# Recognizing a mixed surface on a probable nicotinate-nucleotide adenylyltransferase

A site that mixes nonpolar side chains with charged groups and exposed backbone poses a double problem: a binder must cover the hydrocarbon without stranding polar atoms away from water. A 65-residue helical minibinder faced such a surface on a probable nicotinate-nucleotide adenylyltransferase.

Target sequence: MVVGLFGGSFNPPHAGHALVAEIALRRLGLDQLWWMVTPGNPLKSRSELASLEDRIAACERLVSDPRIKVTAFEKSLGISYTANTLAKVKAKNPHVRFIWIMGADNLKSFHRWQKWREIAETFPIAVIDRPGSTLSYLSSTMAQAFSQARIDEDDAGVLWKKKAPAWVFIHGPRSTLSSTALRNNHK

Starting binder sequence: DELEEFKKVFEEYLKELKEKHDDPEYEELLYDIYKILVEAYKNGYKSFEEVIDIFKEYAEYLLEQ

Predicted complex (target, then binder):
Amino acid sequence: MVVGLFGGSFNPPHAGHALVAEIALRRLGLDQLWWMVTPGNPLKSRSELASLEDRIAACERLVSDPRIKVTAFEKSLGISYTANTLAKVKAKNPHVRFIWIMGADNLKSFHRWQKWREIAETFPIAVIDRPGSTLSYLSSTMAQAFSQARIDEDDAGVLWKKKAPAWVFIHGPRSTLSSTALRNNHK
Amino acid sequence: DELEEFKKVFEEYLKELKEKHDDPEYEELLYDIYKILVEAYKNGYKSFEEVIDIFKEYAEYLLEQ
């Protein structure tokens, strides 16, 4: 089973986030996408965040495919780092192949996440851009540090087969028959 | 009947999107989202009102990109 992990605060979620989820689900050959809502950054004002329940409900309203599962990081797990949460998710699901998914806007700052290299060494990573973005992804610290681990966008459908580190940048939706062929080869 | 109304909404946004971006990638995405939402409605996963609201949110997002 191949599962995408898409995490963030989503305050509020919007069509751009939902688009990333839909693109990832289809381009990567995922069986499910777990849309994971964080309780928030302890260093930021909590009065500016909608309740976790409200943010989850907003994400669920935008979900258009039942393979997308909206869930929350457990606050009781002491989540100060995304890497720790992802390690626990992997440990609880040893037979699942996970791909870490982020939007291109997060790529610039990914190197500031605690244990970000451990995430990249543990999970294949898909970076999803959205229509109209002209962001140069190659300038990011992650892209430079793992330049040898980048795969061609045309190979996004087999990213789940790759041993980490491996990552792909997806420039947006591609309405092609090859995407369908890649999904069929997954199964 | 409701699906015919949704098709008219799709065609109106598609026309507007073609004028705004002149980029077939935007049109293909809008069509893919339309198809996804038609299936969500047919399968009872989303109500008609939900499908229309979600579609308009996607369409407006794409127009602003």

Every structure and outcome here reflects a computational prediction of the interface, and none was measured at the bench. Each mutant was made from, and compared with, the best design so far, called the baseline.

## I54S

Binder Ile54, in helix 3, had no assignable partner, because the starting design could not be placed reliably on the target. Serine was predicted to be damaging. The placement remained uncertain, so no contact explained the loss.

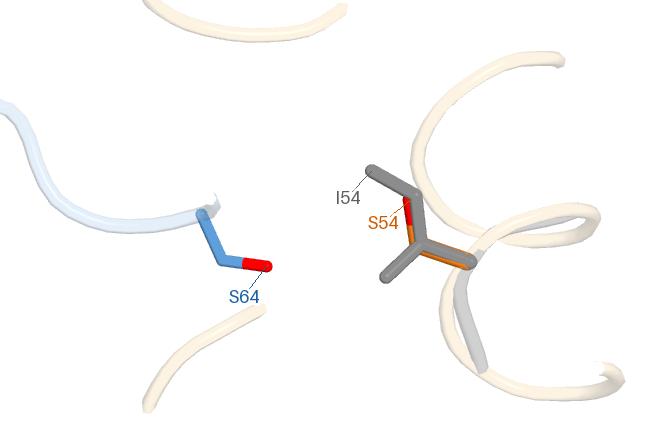
I54S near target Ser64, with the old binder overlaid on the new pose, the old side chain gray, the new one orange and target residues blue. Dashes in these pictures mark polar contacts in a single prediction; some don't hold up in repeat predictions, and the text doesn't count them.

## Y58N

Binder Tyr58, also in helix 3 and without a defined partner, became asparagine. Predicted affinity was lower. Losing a large side chain may have mattered, but there was no dependable pose to show how.

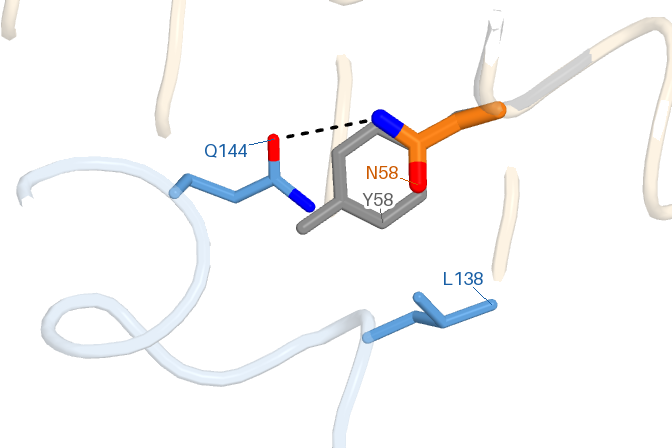
Y58N with target Leu138 and Gln144, the old binder overlaid on the new pose.

## E28D+Y61S

This mutant shortened binder Glu28 in helix 2 and removed the ring of Tyr61 in helix 3, neither of which had known contacts. The pair was computed to be unfavorable. With the binding mode still unresolved, neither mutation could be singled out.

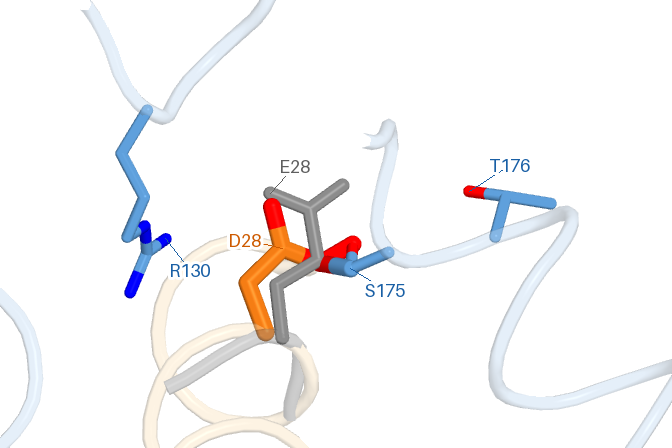
E28D with target Arg130, Ser175 and Thr176, the old binder overlaid on the new pose.

## Y45K

Binder Tyr45, a loop residue with no established partner, became lysine. The mutation was predicted to be strongly advantageous, and this mutant became the baseline. The binder now adopted a defined pose, yet Lys45 made no consistent contact with the target. The benefit was presumably indirect: lysine may have suited an exposed loop better, or discouraged competing orientations.

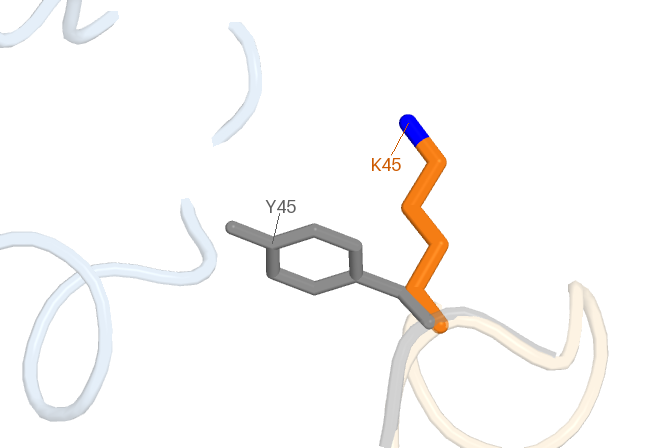
Y45K, the old binder overlaid on the new pose, with no target residue near enough to draw.

## L29A+L37F

In binder helix 2, Leu29 lay against target Leu19, Ile23 and Pro173, while Leu37 grazed target Ser64. Shrinking the first and enlarging the second gave much lower predicted affinity. Ala29 only brushed target Pro173, Phe37 made marginal contact with target Leu62 and Ser64, and the binder shifted. Lost nonpolar packing at position 29 was a plausible cause, although the phenylalanine could have contributed.

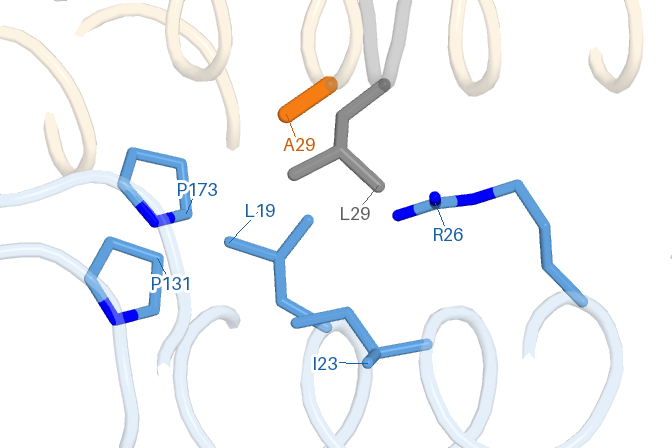
L29A among target Leu19, Ile23, Arg26, Pro131 and Pro173.

## Y58M+Y61L

Binder Tyr58 covered target Ala15, Ala18 and Leu19 and hydrogen-bonded to the backbone of target Leu62. Binder Tyr61 rested on target Ala15, Gly16 and Leu19. Replacing both rings was computed to be highly unfavorable.

In a shifted pose, Met58 retained target Ala18 and Leu19, while Leu61 kept only Ala15. Alanine and glycine leave a shallow helical surface that a flat ring can cover well, which may explain why two aliphatic replacements fell short.

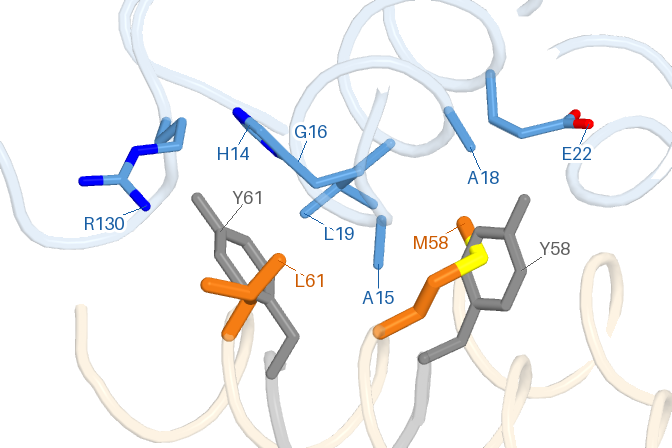
Y58M+Y61L against target Ala15, Gly16, Ala18, Leu19 and their neighbors.

## D32S+I36N

In helix 2, binder Asp32 formed a salt bridge with target Arg26, and binder Ile36 leaned on target Ser64 and Asp65. Serine and asparagine in their places were predicted to be advantageous, and both joined Y45K in the baseline.

Ser32 gave up the bridge and lightly met target Glu22, while Asn36 kept the isoleucine's partners. Binder Leu29 gained contact with target Arg26 but lost Leu19. An amide may have suited the polar loop better, or removing an acid near target Glu22 may have eased repulsion; the two effects were not separated.

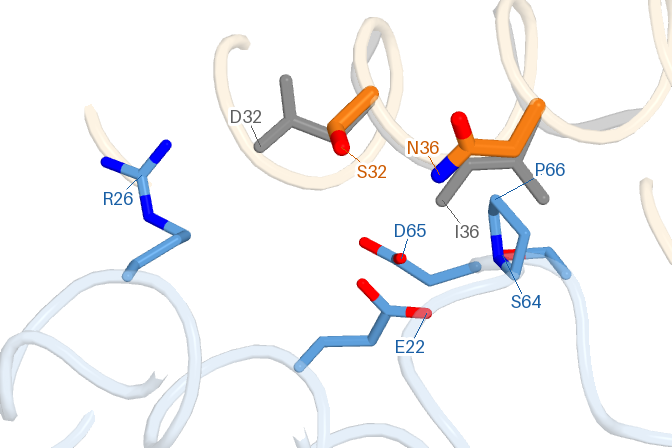
D32S+I36N with target Glu22, Arg26, Ser64, Asp65 and Pro66.

## N36E+L62F

Binder Asn36, beside target Ser64 and Asp65, became glutamate, and binder Leu62, touching target Leu19 and Pro131 from helix 3, became phenylalanine. Predicted affinity was far lower, and the binder could no longer be placed reliably. Repulsion from target Asp65 or crowding by the larger ring could each have been responsible.

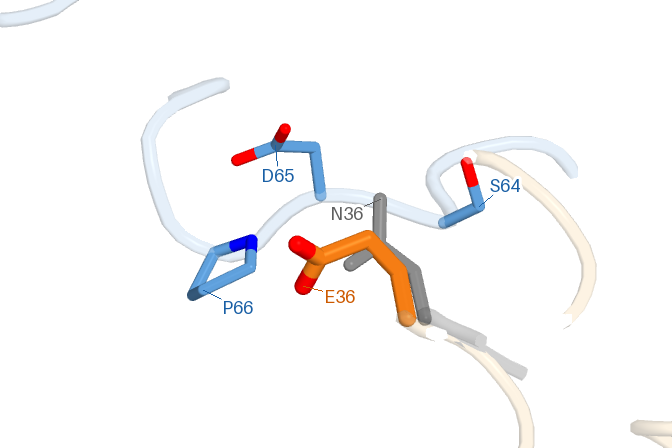
N36E beside target Ser64, Asp65 and Pro66.

## Y58M

In this baseline, binder Tyr58 contacted target Ala18 and Leu19 and hydrogen-bonded to the backbone of target Leu62. Methionine alone was predicted to be tolerated, but offered no gain and was not retained. It lost the hydrogen bond while covering target Ala15, Ala18 and Leu19, suggesting that nonpolar coverage was enough here. This cast suspicion on Y61L in the earlier pair, though the baseline had since changed.

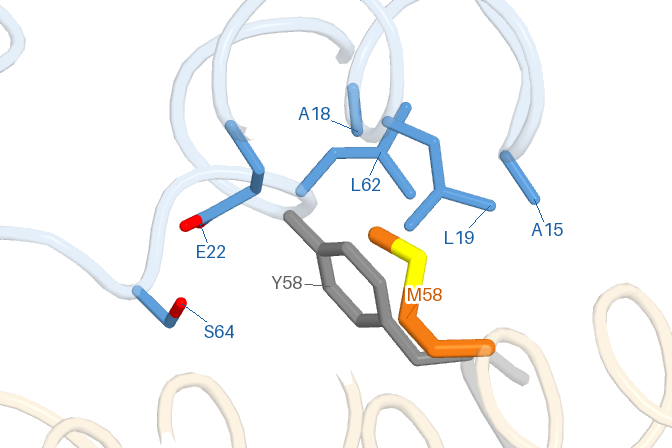
Y58M with target Ala15, Ala18, Leu19, Glu22, Leu62 and Ser64.

## D22K

Binder Asp22, in a loop, sat against target Thr176 and hydrogen-bonded to its side chain and backbone. Reversing the charge left predicted affinity essentially unchanged, and the baseline stood. Lys22 only skimmed target Ser175, whose backbone gained a hydrogen bond from binder Tyr26. Exposed hydrogen bonds compete with water, so the original ones may have been easy to trade.

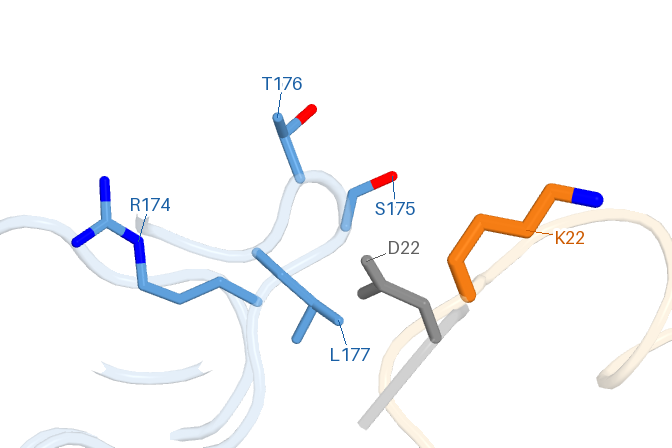
D22K near target Arg174, Ser175, Thr176 and Leu177.

## A40S

Binder Ala40, in helix 2, had no persistent target partner. Serine was computed to be neutral and was not carried forward. It just reached target Ser64, probably too lightly to matter.

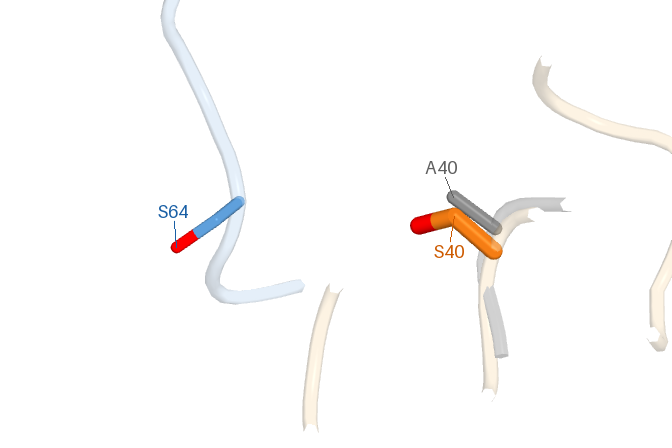
A40S beside target Ser64.

## D53E+Y58M

Binder Asp53 in helix 3, which grazed target Arg61, was lengthened, while methionine replaced Tyr58 over target Ala18 and Leu19. The combination was predicted to be tolerated, leaving the baseline in place. Glu53 engaged the arginine no more closely, and Met58 again spread across target Ala15, Ala18 and Leu19, apparently standing in for the ring.

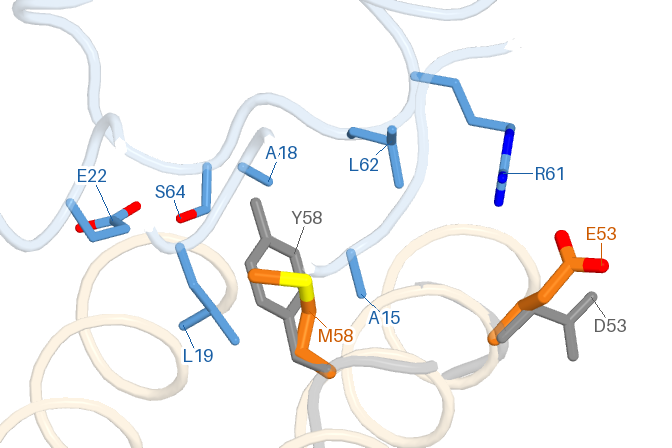
D53E+Y58M with target Ala15, Ala18, Leu19, Arg61 and their neighbors.

## I54S

Binder Ile54 now rested against target Arg61. Serine was computed to be unfavorable, as it had been in the starting design. It made only glancing contact with target Arg61 and Leu62. Arginine has a hydrocarbon stem beneath its charged tip, which isoleucine probably covered better than a small polar residue could.

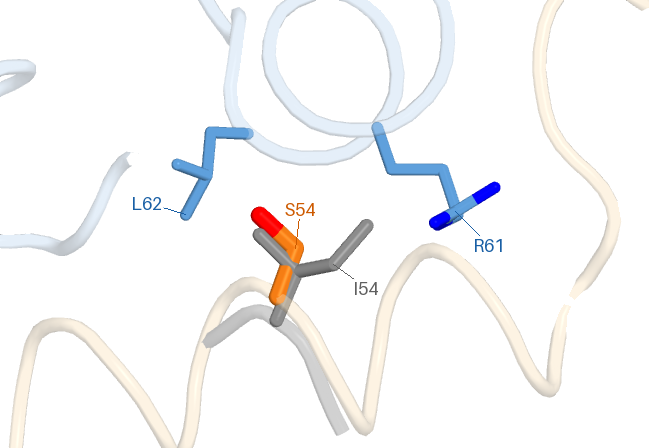
I54S beside target Arg61 and Leu62.

## D53E

Binder Asp53, at the fringe of target Arg61, became glutamate on its own. Predicted affinity was about the same, so aspartate stayed. The contact remained marginal, consistent with a peripheral position where the acid's length mattered little.

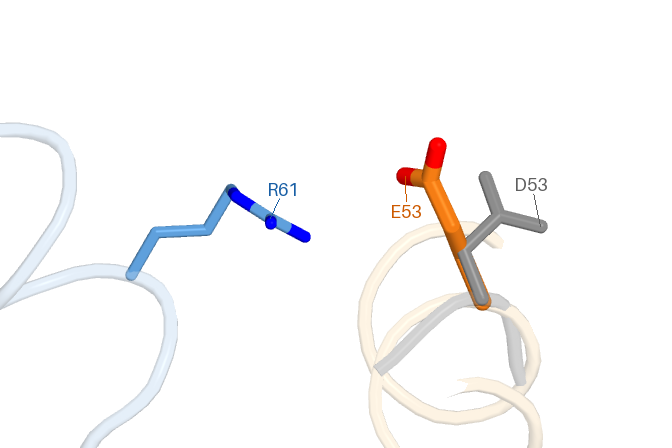
D53E near target Arg61.

## E50Q+Y58M

Binder Glu50 in helix 3 had no regular target contact, whereas Tyr58 lay over target Ala18 and Leu19. Changing both was predicted to be tolerated, and neither mutation was kept. Gln50 also stayed clear of the target, while Met58 covered target Ala15, Ala18 and Leu19. The charge at position 50 appeared dispensable.

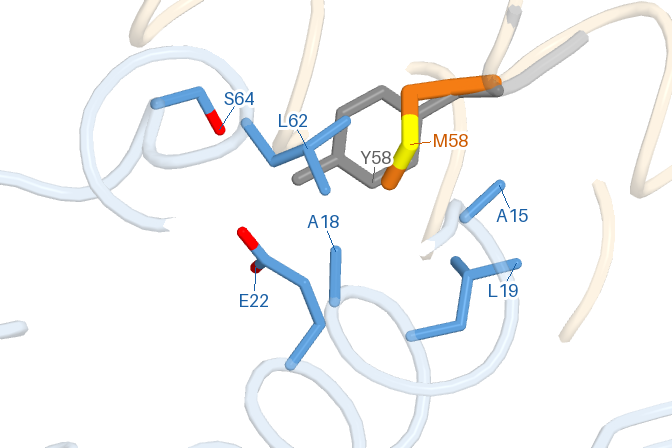
Y58M among target Ala15, Ala18, Leu19, Glu22, Leu62 and Ser64.

## E25D+E57I

Binder Glu25 in helix 2 formed salt bridges with target Arg26 and Arg27 and touched Pro173. Binder Glu57 in helix 3 paired with target Arg61. Shortening one acid and making the other nonpolar was predicted to be damaging.

These bridges all disappeared: Asp25 kept only target Pro173, and Ile57 brushed target Ala15 and Leu62. Aspartate probably lacked the reach, and isoleucine lacked the charge, but their separate costs were unknown.

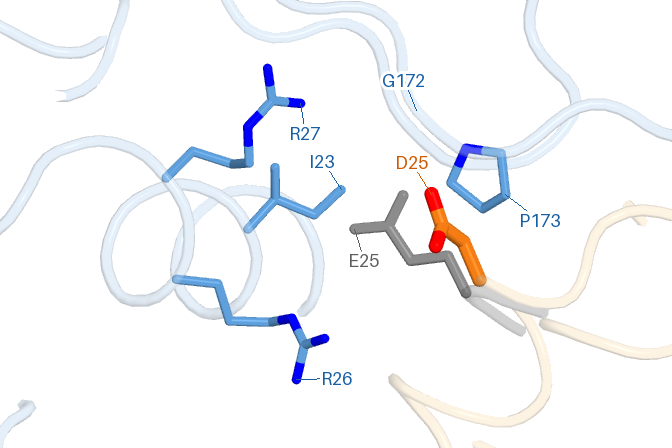
E25D with target Ile23, Arg26, Arg27, Gly172 and Pro173.

## I54W+Q65Y

Aromatic residues replaced binder Ile54, against target Arg61, and the binder's terminal Gln65, against target Pro131. The mutant was computed to be strongly unfavorable.

Trp54 reached target Ala15, Ala18 and Leu62, hydrogen-bonding to the last one's backbone. Tyr65 met target Leu19, Arg130 and Pro173 and bonded to the backbones of target Asp129, Arg130 and His171. Meanwhile, binder Glu57 lost its salt bridge, and binder Lys46 and Tyr58 lost hydrogen bonds to the backbones of target Glu60 and Leu62, respectively. The rings may have displaced better interactions than they supplied, though neither was tested alone.

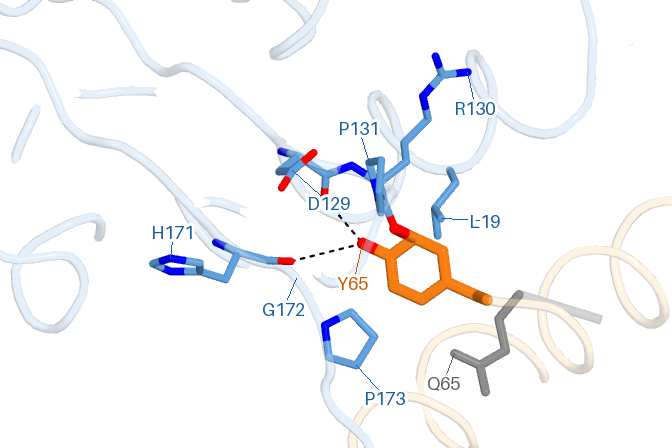
Q65Y with target Leu19, Asp129, Arg130, Pro131, His171, Gly172 and Pro173.

## D32S+I36N+Y45K and the demands of the site

The best design carried D32S+I36N+Y45K. Its interface was modelled with confidence, and its predicted affinity was far higher than that of the start.

Final binder sequence: DELEEFKKVFEEYLKELKEKHDDPEYEELLYSIYKNLVEAYKNGKKSFEEVIDIFKEYAEYLLEQ

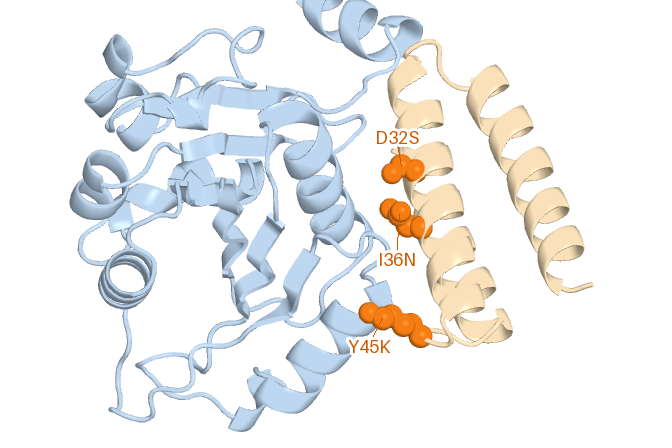
The final complex, with the target pale blue, the binder pale orange and the side chains that differ from the start as orange spheres.

The predictions favored a nonpolar center, with binder Leu29 over target Ile23 and Pro173, binder Tyr58 and Tyr61 over the target helix from Ala15 to Leu19, and binder Leu62 against target Leu19 and Pro131. Position 58 accepted methionine, whereas position 61 seemed to need its ring. Around this center, binder Glu25, Glu28 and Glu57 paired with target arginines, and binder Ile54 gave target Arg61 a medium-sized nonpolar partner. Binder Asp23, Tyr26 and Lys46 added hydrogen bonds to the target backbone, though their importance went untested.

The predictions also favored lysine at binder position 45 and, as a pair, neutral polar residues at 32 and 36. Positions 22, 40, 50 and 53 tolerated the mutations tried. Serine at 54 was disfavored, as were combinations that trimmed the nonpolar center, shortened or removed the bridging acids, placed an acid beside target Asp65, or added bulky rings at binder positions 54, 62 and 65.